Mutations in a minibinder designed against curli assembly protein CsgC

The target is curli assembly protein CsgC from Alcanivorax hongdengensis.

Target sequence: MLLMITYIAQADCRLAILQSESSAKGTARFRLQVHCDQAKLPLQYQLTLNKHGKSGRTTSSQSGYFNSTGEVQVIGNVGINLTGDDRVEVVGKVLHQSRLLARTEKTFP

Starting binder sequence: DEDERNFVTYNFKFTPPDGDDDPAEFVFTARVSRNRKPRIIEASFRLRGRLPRDLLPKAFREVSDQDDLIYEQARQ

The predicted pose of the binder on its target:
């Protein structure tokens, strides 16, 4: 029985979705705030926006790599046009070696 | 540097409103380098089904609006 098991200890990461002001008219920008308890950990992120509007549905996503700092850090920057009746679901994920460590989701407005 | 970690991958998908059983999709994918002067170095798009012609300009406009944000992210 070797399983082991071998669980590799996983870092704890806390996530928040940030909406930032954009200089482009009508464009909302979303970023992912990350705070991991370990520094110098090589991680991946995914930031996905699902917009529902009268003309259809738009999904915009961004993914990439980053290193944790042990401090609060902000990563990603995905923009999307929003009009008065649009609604957007924003999902942020952080992964280590393709394994999900943390997930957050928020809807705007 | 050609390491996968030096790139940001952007995906964009547009689906028109439900109006039939086979909705069309427009998908755009880009990889953007993270160097000091970020640039798109690979891009592809795929069209599935029939995108109504009156919606094609909207799909391209959505992609164009993302261009500056993609470069902004790569600078960080």
């Amino acid at each position: 029985m070797l399983l082991m098991i071998t669980y590799i200890a996983q870092a704890d990461c806390r996530l928040a979705i940030l909406q930032s002001e954009s200089s482009a008219k009508g464009t909302a920008r979303f970023r992912l705030q990350v705070h991991c308890d370990q520094a110098k950990l090589p991680l991946q992120y995914q930031l996905t926006l699902n917009k529902h509007g009268k003309s259809g549905r738009t999904t915009s996503s961004q993914s990439g790599y980053f290193n944790s700092t042990g401090e609060v850090q902000v990563i990603g920057n995905v923009g999307i046009n929003l009009t008065g009746d649009d609604r957007v679901e924003v999902v942020g994920k952080v992964l280590h070696q393709s394994r999900l460590l943390a997930r957050t989701e928020k809807t705007f407005p | 540097d050609e390491d996968e970690r030096n790139f940001v991958t952007y995906n964009f998908k547009f689906t028109p409103p439900d109006g039939d059983d086979d909705p069309a999709e427009f998908v755009f994918t880009a990889r953007v380098s993270r160097n000091r002067k970020p640039r798109i170095i690979e891009a592809s798009f795929r069209l599935r089904g029939r995108l109504p012609r009156d919606l094609l300009p909207k799909a391209f406009r959505e992609v164009s609006d993302q261009d500056d944000l993609i470069y902004e992210q790569a600078r960080q």

All structures here are computed, so every effect on binding is a prediction and not a measurement.

1. D18E leaves predicted affinity about the same, and the starting design is retained. In a binder loop, Asp18 forms a salt bridge with target Arg57, whereas the longer Glu18 keeps the charge but finds no lasting partner. The salt bridge seems to contribute little, although small contact shifts along the binder's helix may mask its loss.

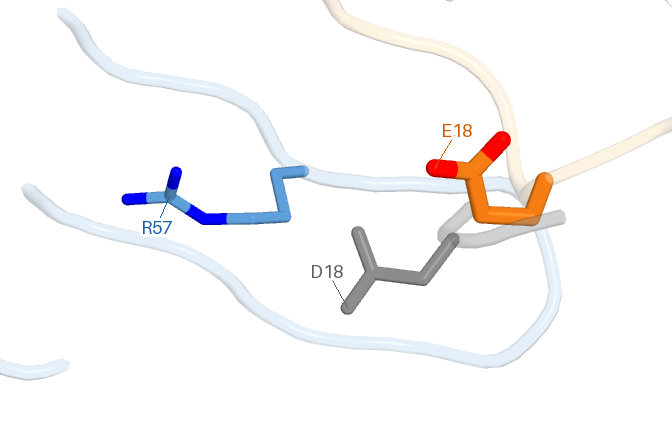
D18E beside target Arg57, with the old side chain in gray, the new one in orange and the target in blue. Dashes in these pictures mark polar contacts in a single prediction; the text counts only contacts that most of the models share.

2. L69N has no clear effect on computed binding and is set aside. Leu69, in the binder's helix, rests against target Arg29 and Gly79. Asn69 stays against Gly79 and hydrogen-bonds to its backbone and to Arg29, while binder Glu72 loses its salt bridge to Arg29. Polar contacts appear to substitute about evenly for nonpolar packing here.

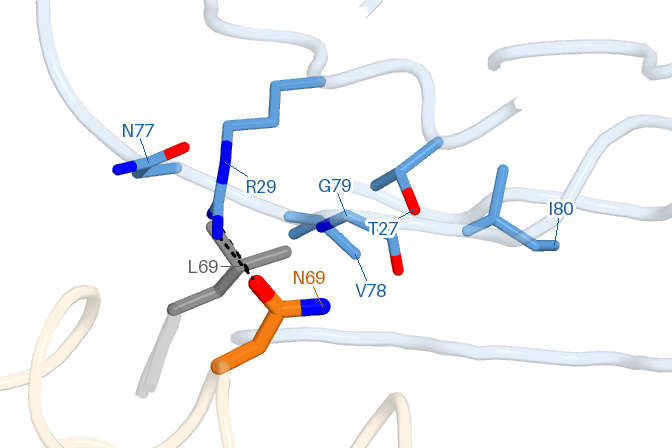
L69N among target Arg29, Asn77, Val78 and Gly79.

3. With E72F, predicted affinity again holds level, and the mutation is not kept. Helix residue Glu72 makes a salt bridge with target Arg29 and a hydrogen bond with Asn77, but Phe72 settles against no target residue. Binder Asp67 now pairs with Arg29, which may compensate.

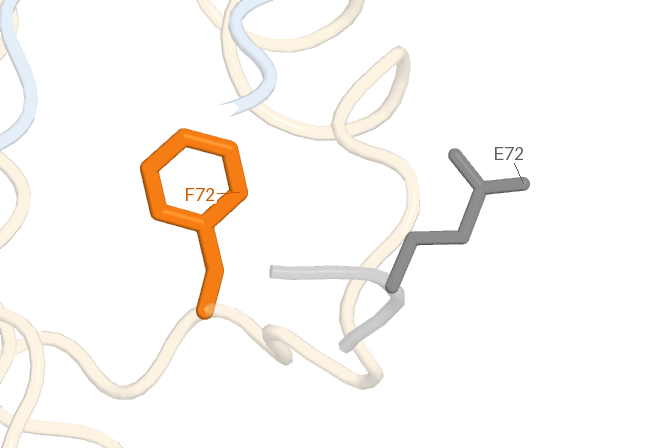
E72F, with the old binder overlaid on the new pose and no target residue near enough to show.

4. P16G is predicted to improve binding and becomes the best design so far. Position 16, in the binder's first strand, only grazes target Ser55 and Gly56 as either residue. The contacts do not explain the gain, since none is added and some are lost, including the salt bridge from binder Glu72 to target Arg29. Glycine may let the end of the strand relax where proline constrains it.

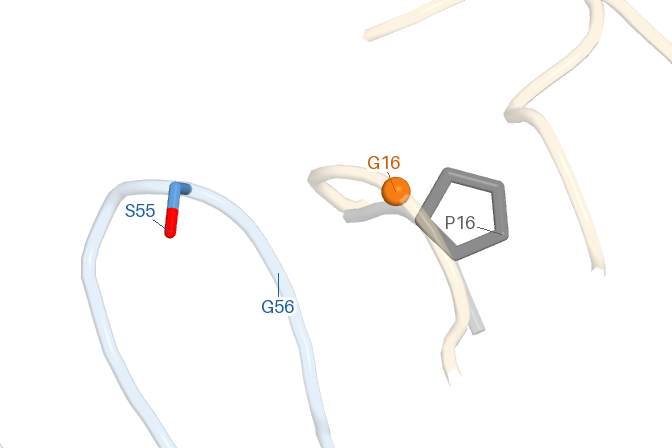
P16G next to target Ser55 and Gly56.

5. T15Y+A74M is predicted to destabilize the complex severely and is discarded. Binder Thr15 pairs its backbone with target Arg57, while Ala74 in the helix has no regular contact with the target. The mutant cannot be placed reliably on CsgC, so its contacts are unknown. Either larger side chain could disturb the fit or the binder's fold, and their effects cannot be separated.

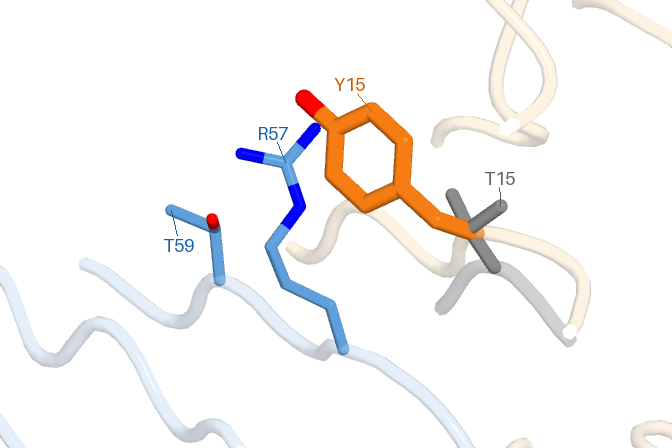
T15Y, from T15Y+A74M, near target Arg57 and Thr59.

6. With D18L, computed binding goes up, and the mutation is carried forward alongside P16G. By now binder Asp18 only brushes target Arg57, whereas Leu18 lies against Lys54 and Gly56 at the target's loop. Binder Glu62, Glu72 and Gln73 also gain contacts. Since glutamate brought no benefit at position 18, nonpolar packing probably suits this site better than a negative charge.

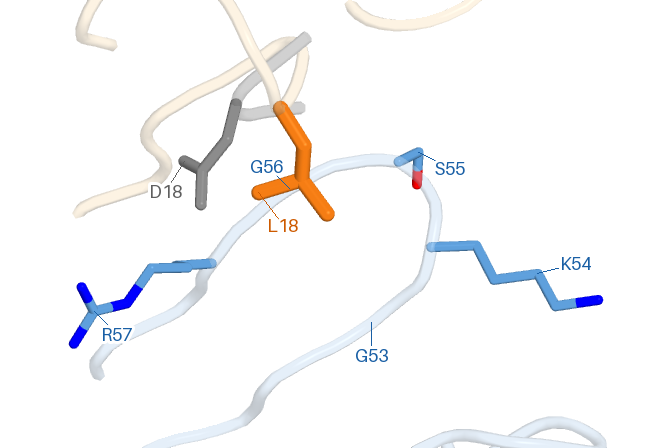
D18L beside target residues Gly53 to Arg57.

7. Predicted affinity rises with K13R+Q66N, and both mutations join the best design so far. Binder Arg13 preserves the backbone pairing of Lys13 with target Thr59. In the helix, Asn66 sits against target Gly79 and hydrogen-bonds to its backbone, as Gln66 does. Binder Glu62 gains packing with target Ile80, and binder Gln73 with target Tyr45. The shorter amide may seat the helix more snugly, but neither mutation can be credited alone.

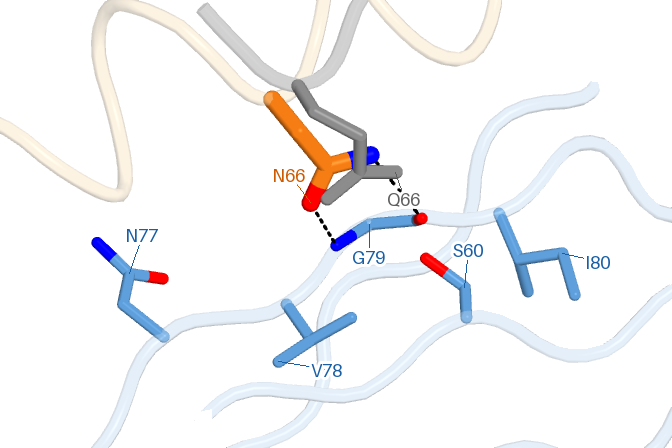
Q66N, from K13R+Q66N, near target Ser60 and residues Asn77 to Ile80.

8. Q73I is predicted to impair binding sharply and is not adopted. Late in the binder's helix, Gln73 nestles against target Tyr45, Gln62, Ile75 and Gly76 and hydrogen-bonds to the Gly76 backbone. Ile73 touches Gln62, Gly76 and Asn77 but gives up Tyr45, Ile75 and the hydrogen bond. The site appears to need the reach and polar tip of glutamine, which a branched hydrocarbon lacks.

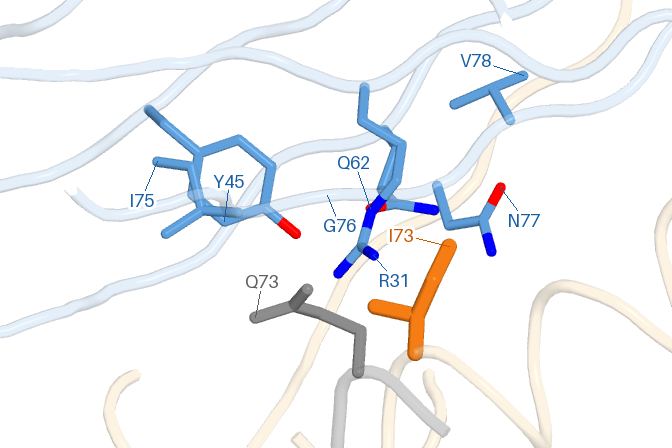
Q73I among target Tyr45, Gln62, Ile75, Gly76 and Asn77.

9. Computed binding goes down steeply with L55R, so leucine stays. Leu55 in the binder's helix leans on target Ser55, a contact that Arg55 does not maintain. Binder Phe14 also loses Ser55, and binder Tyr10 moves its hydrogen bond from target Ser60 to Gln62. A long, charged side chain may disrupt the nonpolar packing that positions the binder against this loop.

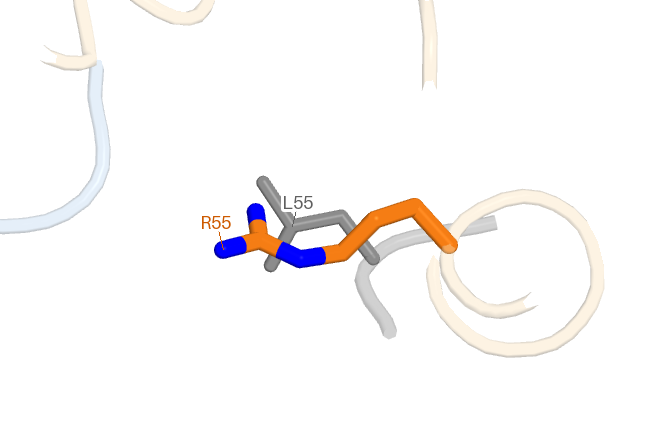
L55R, with the old binder overlaid on the new pose and no target residue near enough to show.

10. N11S makes little difference to predicted affinity and is not carried forward. Asn11 and Ser11 in the binder's strand both pair with the backbone of target Ser61. That bond uses main-chain atoms, which likely explains why a smaller polar side chain serves as well.

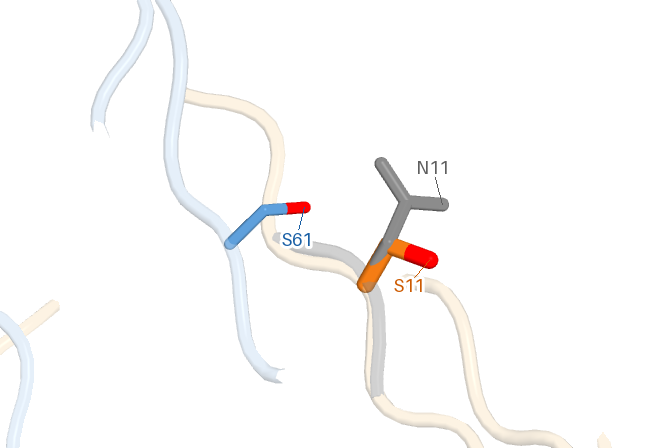
N11S opposite target Ser61.

11. T9D+Q73I causes a large fall in predicted affinity and is dropped. In the binder's strand, Asp9 retains the backbone pairing of Thr9 with target Ser63. Ile73, however, holds none of the contacts of Gln73, and binder Leu69 and Glu72 lose target Val78 and Asn77, respectively. Q73I alone gives a similarly large fall in mutant 8, making it the likelier cause.

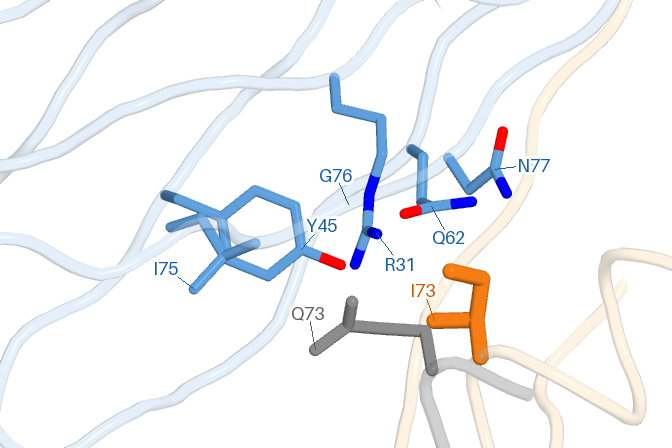
Q73I, from T9D+Q73I, near target Tyr45, Gln62, Ile75 and Gly76.

12. T15V+P57R is predicted to stabilize the complex, and this mutant becomes the best design so far. Binder Val15 keeps the backbone pairing with target Arg57, while position 57 in the binder's own helix has no persistent target contact as proline or arginine. The contacts therefore leave the gain unexplained. Valine suits strands, and replacing proline can steady a helix, so either mutation may act through the binder's fold.

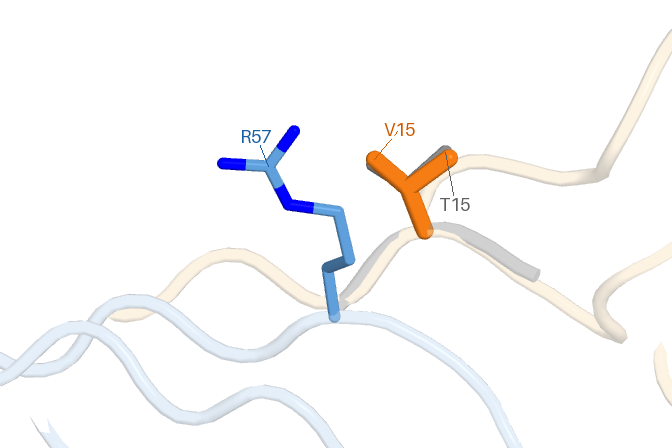
T15V, from T15V+P57R, opposite target Arg57.

13. R5N+T9D leaves computed binding essentially unchanged, and neither mutation is kept. Arg5, in the binder's opening loop, lies against target Tyr65. Asn5 loses this contact, but binder Phe7 takes it up, possibly offsetting the loss. Binder Asp9 again pairs with the backbone of target Ser63.

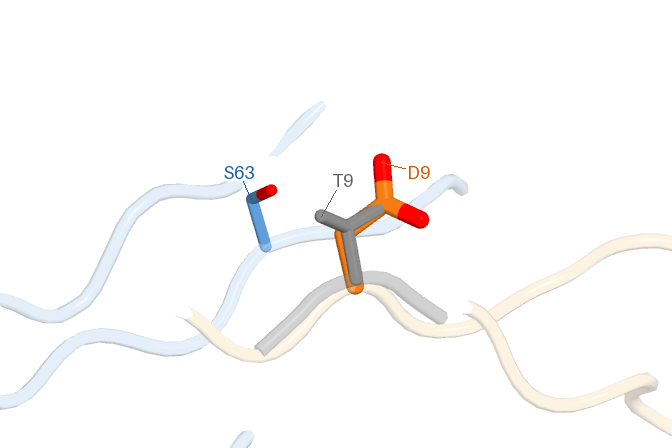
T9D, from R5N+T9D, opposite target Ser63.

14. Q73I, now added to the design carrying T15V+P57R, makes predicted affinity fall and is set aside. Binder Ile73 touches target Gly76 and Asn77 but loses Tyr45, Gln62, Ile75 and the hydrogen bond to the Gly76 backbone. Farther away, binder Leu18 loses its backbone bond to target Ser55. The penalty is smaller than in mutant 8, but again suggests that isoleucine cannot reproduce the fit of glutamine.

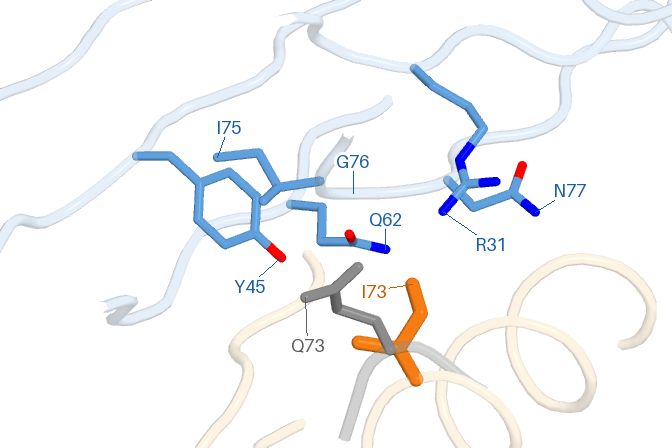
Q73I beside target Tyr45, Gln62, Ile75, Gly76 and Asn77.

15. T9D+N11S is predicted to be neutral for binding, and the best design so far stands. Binder Asp9 and Ser11 maintain backbone pairing with target Ser63 and Ser61, although binder Tyr10 no longer rests on Ser61. As in mutants 10 and 13, these strand positions seem to tolerate different side chains.

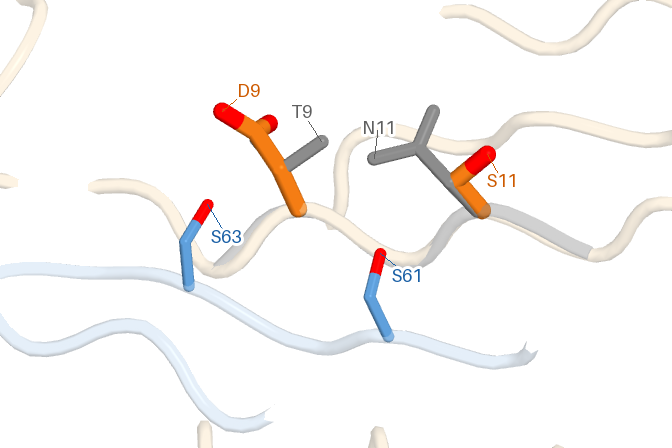
T9D+N11S opposite target Ser63 and Ser61.

16. With E4Q+V8L, computed binding stays about level, and the pair is not adopted. Binder loop residue Glu4 lies against target Tyr65 and hydrogen-bonds to it, whereas Gln4 only skims it. In the strand, Val8 contacts target Gln62, while the larger Leu8 makes glancing contact with Tyr45 and Gln62 to Gly64. New hydrogen bonds from binder Leu69 and Gln73 to target Asn77 and Arg31, respectively, may balance these losses.

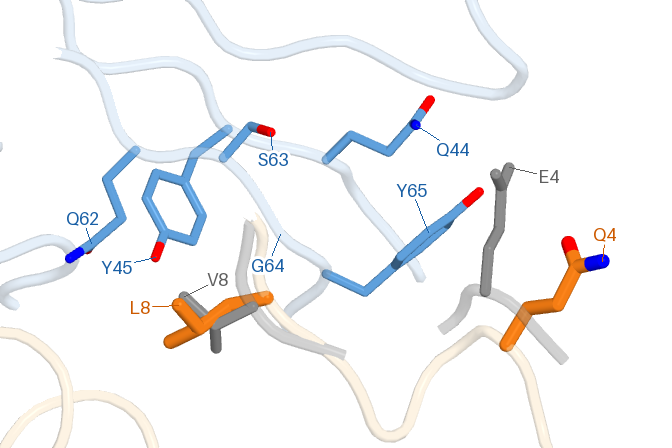
E4Q+V8L near target Tyr45 and residues Gln62 to Tyr65.

The best design overall is mutant 12, which carries K13R+T15V+P16G+D18L+P57R+Q66N. Its predicted binding is far better than that of the starting design, and its interface is modeled with confidence.

Final binder sequence: DEDERNFVTYNFRFVGPLGDDDPAEFVFTARVSRNRKPRIIEASFRLRGRLPRDLLRKAFREVSDNDDLIYEQARQ

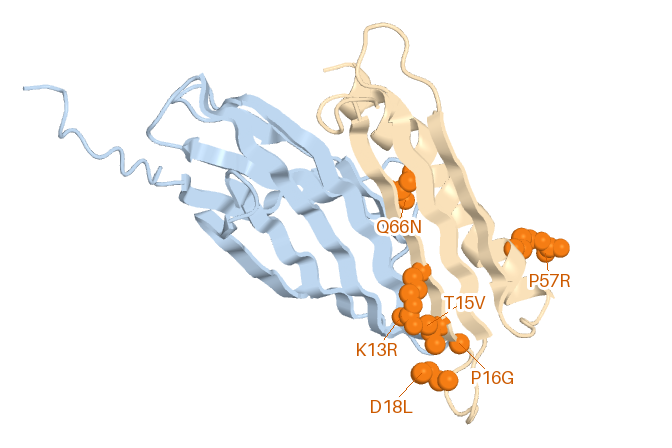
The final complex, with the target in pale blue, the binder in pale orange and the mutated side chains as orange spheres.

Against CsgC, the predictions favor a binder strand whose positions 9, 11, 13 and 15 pair through the backbone with target Ser63, Ser61, Thr59 and Arg57. Their side chains can vary: threonine or aspartate at 9, asparagine or serine at 11, lysine or arginine at 13, and threonine or valine at 15. Between them, binder Tyr10, Phe12 and Phe14 cover the target from Ser55 to Ser61, though no substitutions test their importance. Near the target's Lys54 and Ser55 loop, the models favor glycine at binder position 16 and leucine at 18 and 55.

Along the binder's helix, the clearest predicted preference is for Gln73, which both fits against target Tyr45, Gln62 and Ile75 and hydrogen-bonds to the Gly76 backbone. An amide at binder position 66 bonds to target Gly79, position 69 accepts leucine or asparagine, and the unvaried Glu62 pairs with target Lys51. The starting salt bridges from binder Asp18 and Glu72 appear dispensable. The predictions argue against isoleucine at 73, arginine at 55 and the combination of tyrosine at 15 with methionine at 74.